Improving a small binder against a DinB family protein, one trial at a time

The target is a DinB family protein from a Saprospiraceae bacterium, and the sequence shown may be one domain of it. Proteins of this family typically fold as a bundle of helices.

Target sequence: MKKLILICCIGCTYLVHAQEKTFYTDLDGLVSRNQQQLVGLAQAFSEDQMNWRPAERIRSTGEALWHVAAANYFFMMSMGAKIPEDVDLVNMEKITGKANIVDAVEKSFAFLHDQVNMDKDADLNEVIKLSFGDFTRRSLLMLILEHSGEHKGQLIAYARSNGVVPPWSE

The site combines several characters. Phe74, Phe75, Met77 and Phe132 offer greasy surface, as do Ala70 and Ala71. Trp66 and His67 sit near the charged residues Arg53, Arg57, Arg59 and Glu63. Val90, Asn91, Glu93 and Lys94 form another mixed patch, and His147, Glu150 and His151 add polar groups.

The binder is a 63-residue miniprotein with three helices.

Starting binder: MGLTDKEYKELLKDLKKILEENPDNLEVLKMAKITAMVASDTADQLVEFKKFLEENKKYFDKI

Folding the sequences together gives this model.
């Protein structure tokens, strides 16, 4: 009986660990795809197109881009990551200029990617409390993917509205 | 974040109370600003975020 219980506990531990590594591998691949596409979009817009918006009350191109960057940092902070001291997250809404916006997007995804890889053994069922709800670590990681994908779709529409071809579609 | 406009306004009210209760705690002030900034999505929420920054300028000028 004790040996059977031990064998079952070892087996369950291996299964849970294998599923968590698969999740992180899949997440890393999808996030990396969004990173490549969002950095490519950021580089494809002209300096003037960073200020373009479809309507007065809707985010401009540059605003949508730094908003993605800010969210990447926020989600990782929410999971316990420390933001690099050279990142001024609290004033990111004041960022202007294509070079600064591209740099912010690039750095935010590099940070996100490094933190996800460093935390591959973290408990996906850990509950993390935020001002607007309680989330599992898994759901916050999924929100990173969903959020960047949502704004990628927005920015594809912005690119097409300005005659900019998304880099991956030639 | 997918907050409704009503939920976002309630979040801003909660954040304002936190600012009022912690007027000199710079880390609390920073986190309140970052939370409001990141949670804003819709056109109306963006307007509300900008109003929130202006109405609470006395706190945000400290950070």
């Amino acid at each position: 009986m004790k040996k059977l219980i031990l064998i079952c506990c070892i087996g369950c531990t291996y299964l849970v660990h294998a599923q968590e590594k698969t999740f992180y591998t899949d997440l890393d691949g999808l996030v990396s795809r969004n990173q490549q596409q969002l950095v490519g979009l950021a580089q494809a817009f002209s300096e003037d197109q960073m200020n373009w918006r479809p309507a007065e009350r809707i985010r401009s191109t540059g605003e949508a881009l730094w908003h993605v960057a800010a969210a990447n940092y926020f989600f990782m902070m929410s999971m316990g990551a420390k933001i690099p001291e050279d990142v001024d997250l609290v004033n990111m809404e004041k960022i202007t200029g294509k070079a600064n916006i591209v740099d912010a997007v690039e750095k935010s995804f590099a940070f996100l990617h490094d933190q996800v890889n460093m935390d591959k053994d973290a408990d996906l069922n850990e509950v993390i409390k935020l001002s607007f709800g309680d989330f599992t670590r898994r759901s916050l990681l999924m929100l990173i993917l969903e959020h960047s994908g949502e704004h990628k779709g927005q920015l594809i529409a912005y690119a097409r509205s300005n005659g900019v071809v998304p880099p991956w579609s030639e | 974040m997918g907050l409704t406009d009503k939920e976002y306004k309630e979040l801003l009210k909660d954040l304002k109370k936190i600012l009022e209760e912690n007027p000199d705690n710079l880390e609390v002030l920073k986190m309140a600003k970052i939370t409001a900034m990141v949670a804003s999505d819709t056109a109306d929420q963006l307007v509300e975020f900008k109003k929130f920054l202006e109405e609470n300028k006395k706190y945000f000028d400290k950070i």

Helix 2 supplies much of the interface, helped by the loop after it, helix 3 and both chain ends. The structures and the binding outcomes below all come from computer modelling, and none has been measured. Each trial modifies the current lead, which is replaced only when a variant is predicted to be better.

The first trial pairs Met37Ile with Leu46Tyr. In the starting binder, Met37 on helix 2 touches the target's Trp66 and Glu93, while Leu46 on helix 3 rests against Arg59. Our model suggests that Met37Ile with Leu46Tyr does not noticeably affect recognition of the target, so the starting binder remains the current lead. Tyr46 keeps Arg59 and adds a hydrogen bond to Glu63, but Ile37 only grazes its neighbors. The shorter side chain may offset what the tyrosine adds, though the pair cannot settle this.

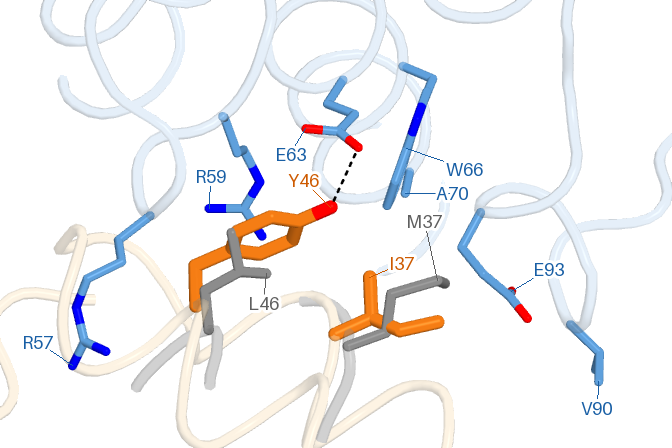
Met37Ile and Leu46Tyr beside target residues Arg59, Glu63, Trp66 and Glu93, with old side chains gray, new ones orange and the target blue. The close-ups each come from a single predicted structure, whose polar contacts are dashed; some don't hold up in repeat predictions, and the text doesn't count them.

The second trial keeps Met37 and combines Thr35Ile with Leu46Tyr. Thr35, on helix 2, touches Phe132; Leu46 again starts against Arg59. It seems that Thr35Ile with Leu46Tyr, when placed in the current lead, is favorable to binding in the model, and this variant becomes the new lead. Ile35 reaches Phe74, Ser131 and Phe132, while Tyr46 meets Arg59, Glu63 and Trp66 and hydrogen-bonds to Glu63. A greasier residue beside two phenylalanines is a plausible help, but the two changes are not separated.

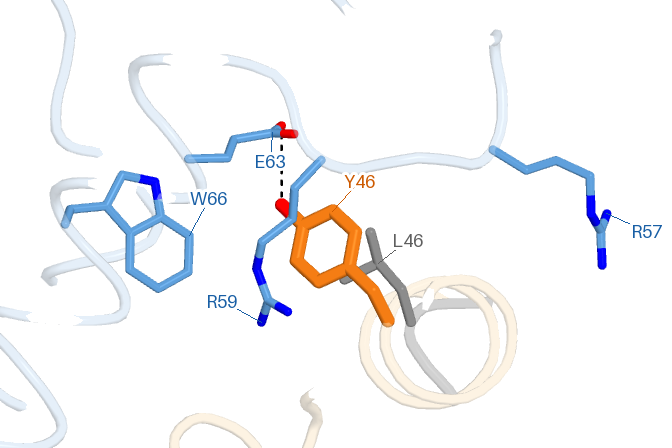
Leu46Tyr beside target residues Arg57, Arg59, Glu63 and Trp66.

The third trial makes Leu11Asn and Tyr46Glu. Leu11 on helix 1 touches Ser131, and Tyr46 has the contacts just described. The Leu11Asn, Tyr46Glu variant of the binder is predicted to lose affinity, and the lead stays. Asn11 hydrogen-bonds to Ser131, and Glu46 forms a salt bridge with Arg59 but gives up Glu63 and Trp66. A likely factor is that a negative side chain suits Arg59 but not nearby Glu63.

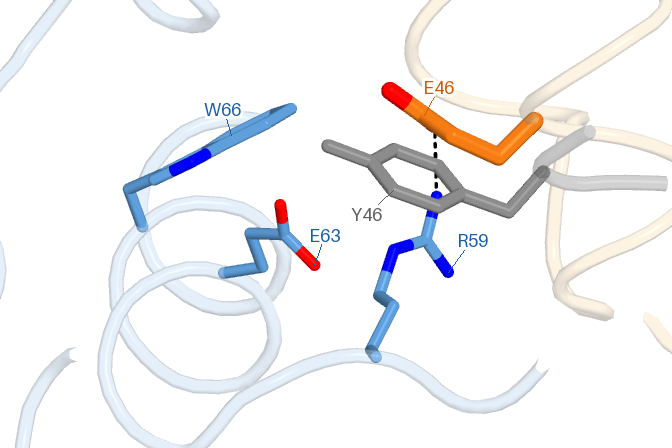
Tyr46Glu beside target residues Arg59, Glu63 and Trp66.

The fourth trial makes Leu11Met and Phe49Leu. Leu11 still touches Ser131, whereas Phe49 on helix 3 merely brushes Glu93. The sequence containing Leu11Met and Phe49Leu is predicted to bind the target more loosely, so the lead is unchanged. Met11 moves to Phe132, and Leu49 just skims Arg59. Tyr46 also loses Trp66, which may contribute, but the contacts do not show which change matters more.

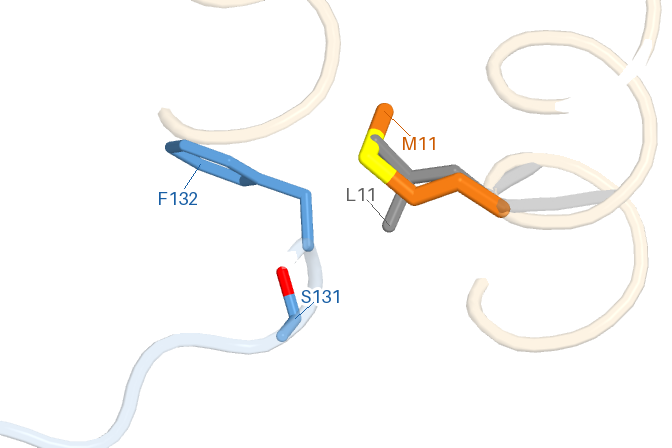
Leu11Met beside target residues Ser131 and Phe132.

The fifth trial makes Lys33Arg and Asp41Leu. Lys33, on helix 2, hydrogen-bonds to Asn91 and to the backbone of Val90 and pairs with Glu93, although Lys94 is close. Asp41, in the loop before helix 3, hydrogen-bonds to His67 and His147, and its backbone bonds to Arg59. Here's what Lys33Arg with Asp41Leu is predicted to do to this binder: it lowers affinity by a large margin, and the lead stands. Arg33 keeps Val90 and Glu93 but loses its bond to Asn91; Leu41 retains only a packing contact with Glu150. Leucine cannot replace the hydrogen bonds of an aspartate side chain, which probably accounts for part of the loss.

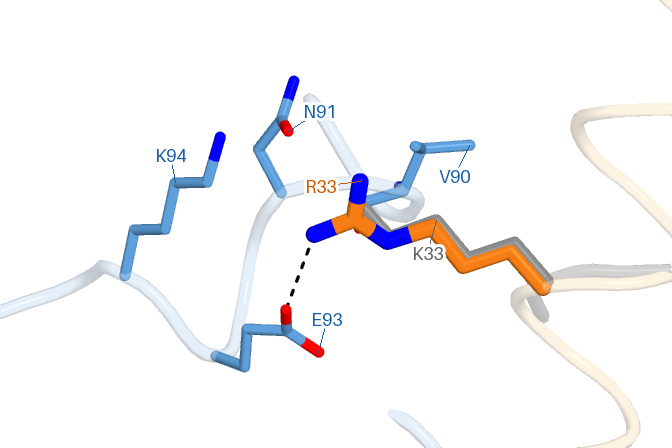
Lys33Arg beside target residues Val90, Asn91, Glu93 and Lys94.

The sixth trial makes Met1Lys and Ile34His. Met1, at the start of the chain, lies against Phe75 and Phe132, and Ile34 on helix 2 covers Leu89 and Val90. Met1Lys with Ile34His seems to diminish predicted affinity severely, and the lead is retained. The model does not place either new residue reliably, so there are no contacts to interpret. Both changes do put more polar side chains against greasy surface, a reasonable suspect.

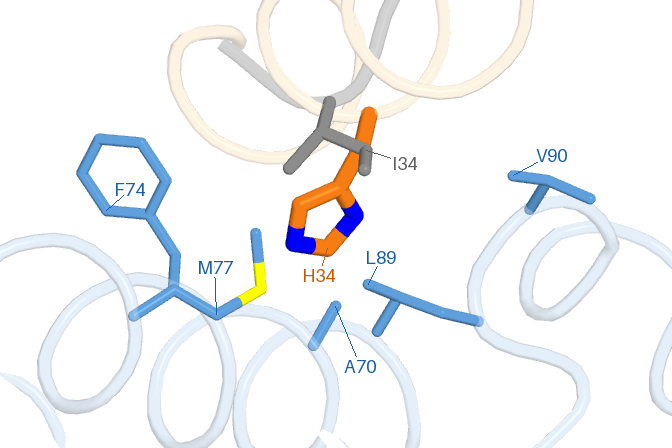
Ile34His beside target residues Phe74, Met77, Leu89 and Val90.

The seventh trial returns to Lys33Arg, now with Tyr46Lys. Lys33 and Tyr46 begin with the contacts they have in the lead. Our model suggests that Lys33Arg with Tyr46Lys strongly hinders recognition of the target, leaving the lead in place. Arg33 preserves the hydrogen bonds and the salt bridge, so its contacts explain little. Lys46 pairs with Glu63 but sits near Arg53, and that repulsion, along with the lost aromatic ring, may be costly.

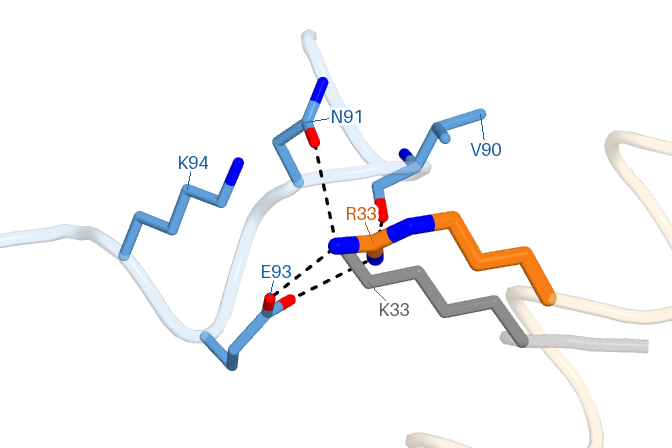
Lys33Arg beside target residues Val90, Asn91, Glu93 and Lys94.

The eighth trial makes Met1Arg and Tyr46Arg. Met1 touches Phe75 and Phe132; Tyr46 touches Arg59, Glu63 and Trp66. It seems that Met1Arg with Tyr46Arg, when placed in the current lead, is very unfavorable to predicted binding, and the lead holds. Arg1 leaves the phenylalanines and scarcely meets Glu146. Arg46 hydrogen-bonds to the backbone of Arg57 but lies close to Arg59, where like charges probably repel.

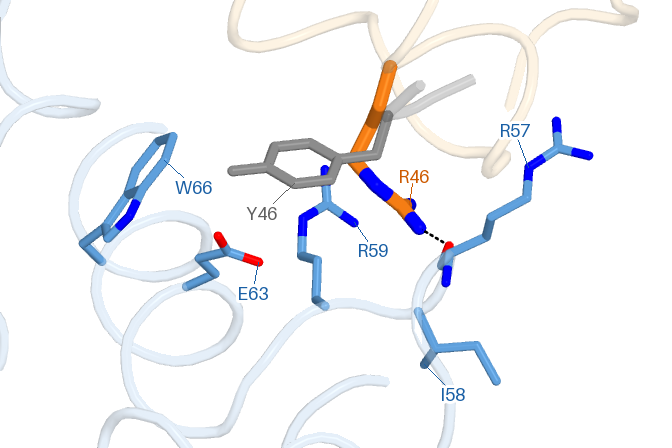
Tyr46Arg beside target residues Arg57, Arg59, Glu63 and Trp66.

The ninth trial makes Leu3Tyr and Ala43Gln. Leu3, near the start of the chain, touches Phe132, and Ala43, early in helix 3, touches Ile58. The Leu3Tyr, Ala43Gln variant of the binder is predicted to lose affinity, so the lead remains. Both new residues keep their old partners. The contacts offer no clear reason, beyond Ile35 losing Ser131.

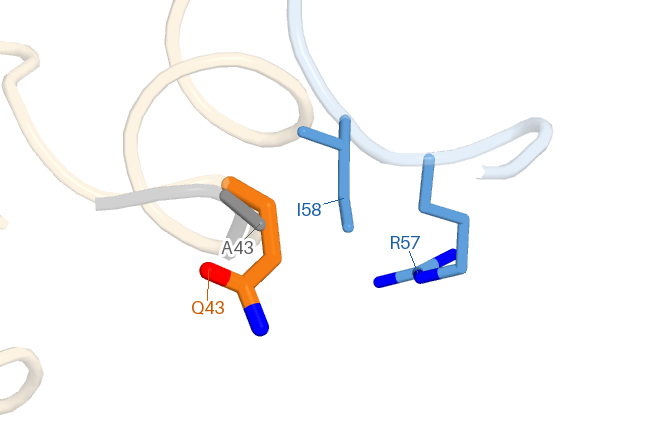
Ala43Gln beside target residues Arg57 and Ile58.

The tenth trial makes Ala43Pro and Leu53Met. Ala43 touches Ile58, and Leu53, farther along helix 3, touches Glu93. The sequence containing Ala43Pro and Leu53Met is predicted to bind the target with about unchanged tightness, and the lead is not replaced. Pro43 still meets Ile58, while Met53 has no steady contact. Proline is often tolerated near the start of a helix, which may be why it does little harm here.

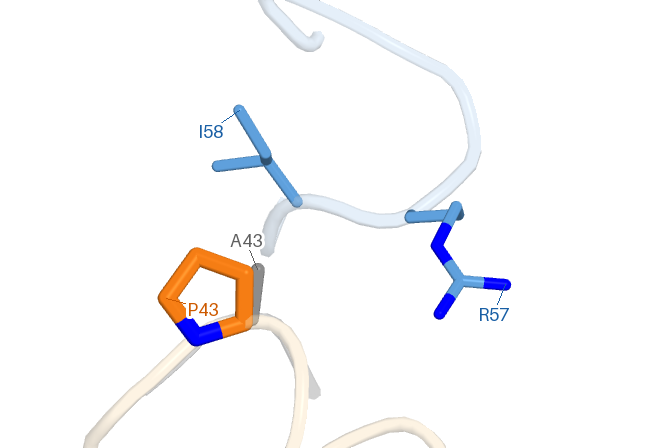
Ala43Pro beside target residues Arg57 and Ile58.

The eleventh trial makes Ile34Leu and Met37Glu. Ile34 touches Leu89 and Val90; Met37 touches Trp66 and Leu89. Here's what Ile34Leu with Met37Glu is predicted to do to this binder: it lowers affinity, and the lead stays. Leu34 trades Val90 for Phe74. Glu37 gains a salt bridge with Arg59 and a hydrogen bond to His67, yet these do not rescue the pair, perhaps because a charged group is costly to bury beside Trp66.

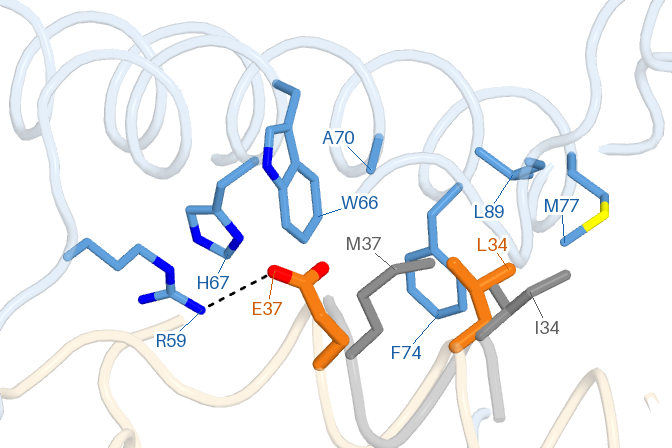
Ile34Leu and Met37Glu beside target residues Arg59, Trp66, His67, Phe74 and Leu89.

The twelfth trial makes Phe49Trp and Ile63Val. Phe49 only brushes Glu93, and Ile63, at the end of the chain, rests on Val90. Phe49Trp with Ile63Val seems to enhance predicted affinity, and this variant becomes the new lead. Trp49 now packs against Trp66 and Glu93. Val63 keeps Val90, and its backbone hydrogen-bonds to Asn91. The larger aromatic ring probably helps by filling space near Trp66, though the pair shares the credit.

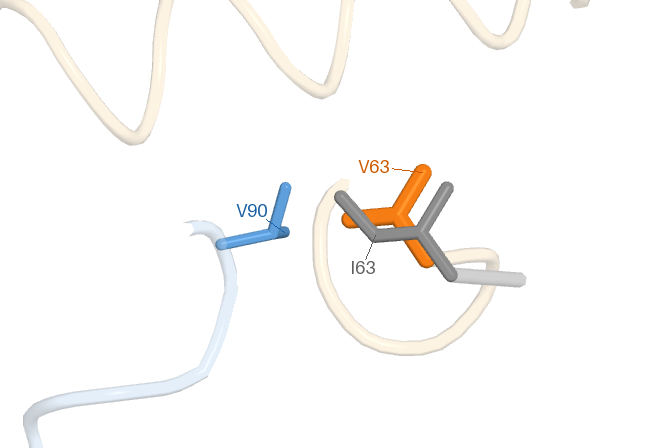
Ile63Val beside target residue Val90.

The thirteenth trial makes Leu11Phe and Ile34Val. In the new lead, Leu11 touches Ser131 and Phe132, and Ile34 reaches Phe74, Met77, Leu89 and Val90. Our model suggests that Leu11Phe with Ile34Val hinders recognition of the target, so the lead is kept. Phe11 holds only Phe132, and Val34 only Leu89 and Val90. Valine is smaller than isoleucine, which fits the lost reach.

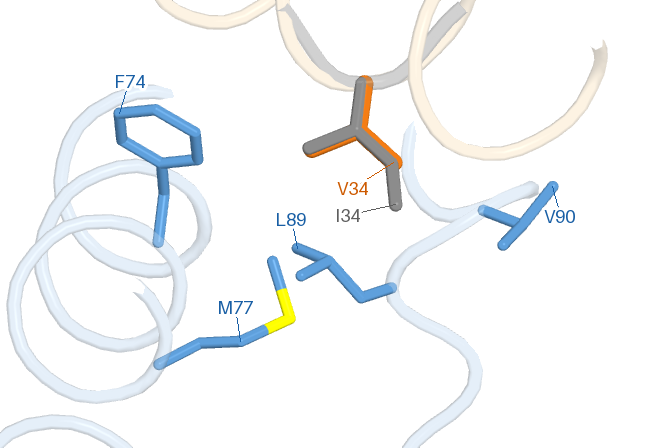
Ile34Val beside target residues Phe74, Met77, Leu89 and Val90.

The fourteenth trial makes Ile34Leu and Val38Ile. Ile34 has the four contacts just listed, and Val38 on helix 2 packs against Ala70, Ala71 and Phe74. It seems that Ile34Leu with Val38Ile, when placed in the current lead, is unfavorable to predicted binding, and the lead stands. Leu34 loses Met77, while Ile38 keeps all its partners. The bulkier Ile38 may crowd the small alanines, but the contacts do not prove it.

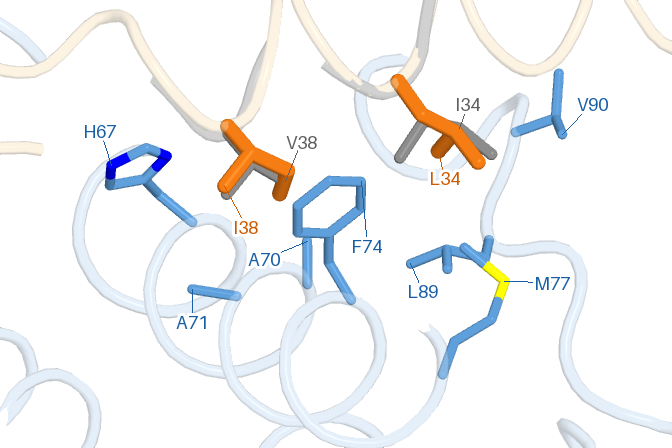
Ile34Leu and Val38Ile beside target residues Ala70, Ala71, Phe74, Met77, Leu89 and Val90.

The fifteenth trial makes Lys33Glu and Asp41Asn. Lys33 still bonds to Asn91 and Val90's backbone and pairs with Glu93; Asp41 hydrogen-bonds to His67, His147 and His151. The Lys33Glu, Asp41Asn variant of the binder is predicted to lose a great deal of affinity, and the lead is unchanged. Glu33 keeps only Val90, and Asn41 only His151. Reversing the charge opposite Glu93 is a likely contributor.

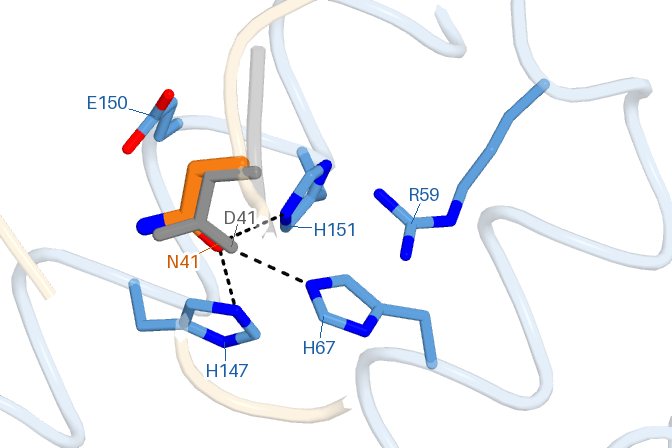
Asp41Asn beside target residues His67, His147, Glu150 and His151.

The sixteenth trial makes Val38Thr and Ser40Leu. Val38 packs against Ala70, Ala71 and Phe74. Ser40, in the loop after helix 2, hydrogen-bonds to Arg59 through its side chain, and to Arg59 and His67 through its backbone. The sequence containing Val38Thr and Ser40Leu is predicted to bind the target far more loosely, so the lead survives. Thr38 loses Ala71, and Leu40 barely meets Arg59 and His67. Leucine cannot make serine's side-chain hydrogen bond, a probable part of the cost.

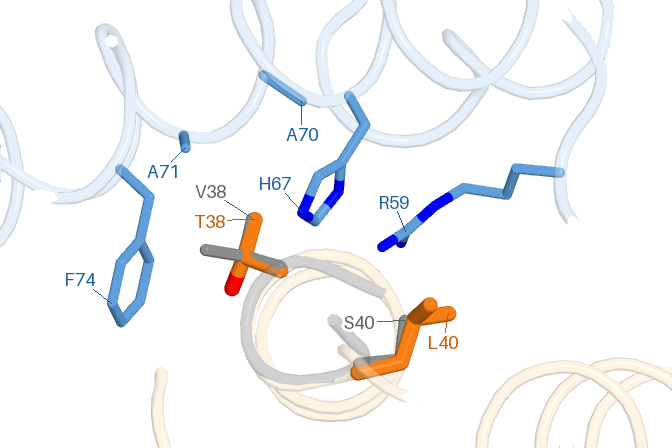
Val38Thr and Ser40Leu beside target residues Arg59, His67, Ala70, Ala71 and Phe74.

The best design overall is therefore the lead from the twelfth trial, carrying Thr35Ile, Leu46Tyr, Phe49Trp and Ile63Val. It is predicted to bind far better than the starting binder.

Final binder: MGLTDKEYKELLKDLKKILEENPDNLEVLKMAKIIAMVASDTADQYVEWKKFLEENKKYFDKV

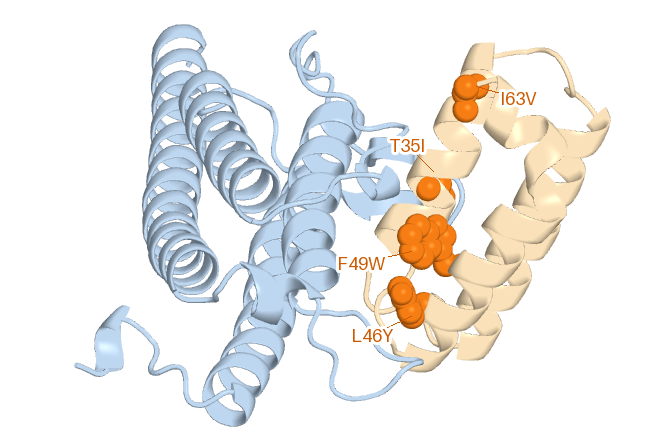
The whole final complex, with the target pale blue, the binder pale orange and the changed side chains as orange spheres.

Taken together, the predictions favor a greasy face on helix 2, with isoleucine at 34 and 35 and valine at 38, set against Phe74, Met77, Leu89, Val90 and the small alanines. At 34, histidine, leucine and valine all appear in weaker variants, always beside a second change. Leucine at 11 and methionine at 1 also look worth keeping near Phe132. Position 33 favors lysine, facing Glu93 and Asn91; even arginine appears only in much weaker pairs. Asp41 and Ser40 favor staying polar, to bond with the histidines and Arg59. On helix 3, position 46 favors tyrosine, which can serve Arg59 and Glu63 together, whereas charged replacements satisfy one neighbor and risk offending another. Position 49 favors a broad aromatic residue near Trp66. What to avoid, on these predictions, is charge placed against the greasy patches, and the loss of polar groups that already have partners. Because every trial changes two residues at once, each of these lessons is a lead to test rather than a settled rule.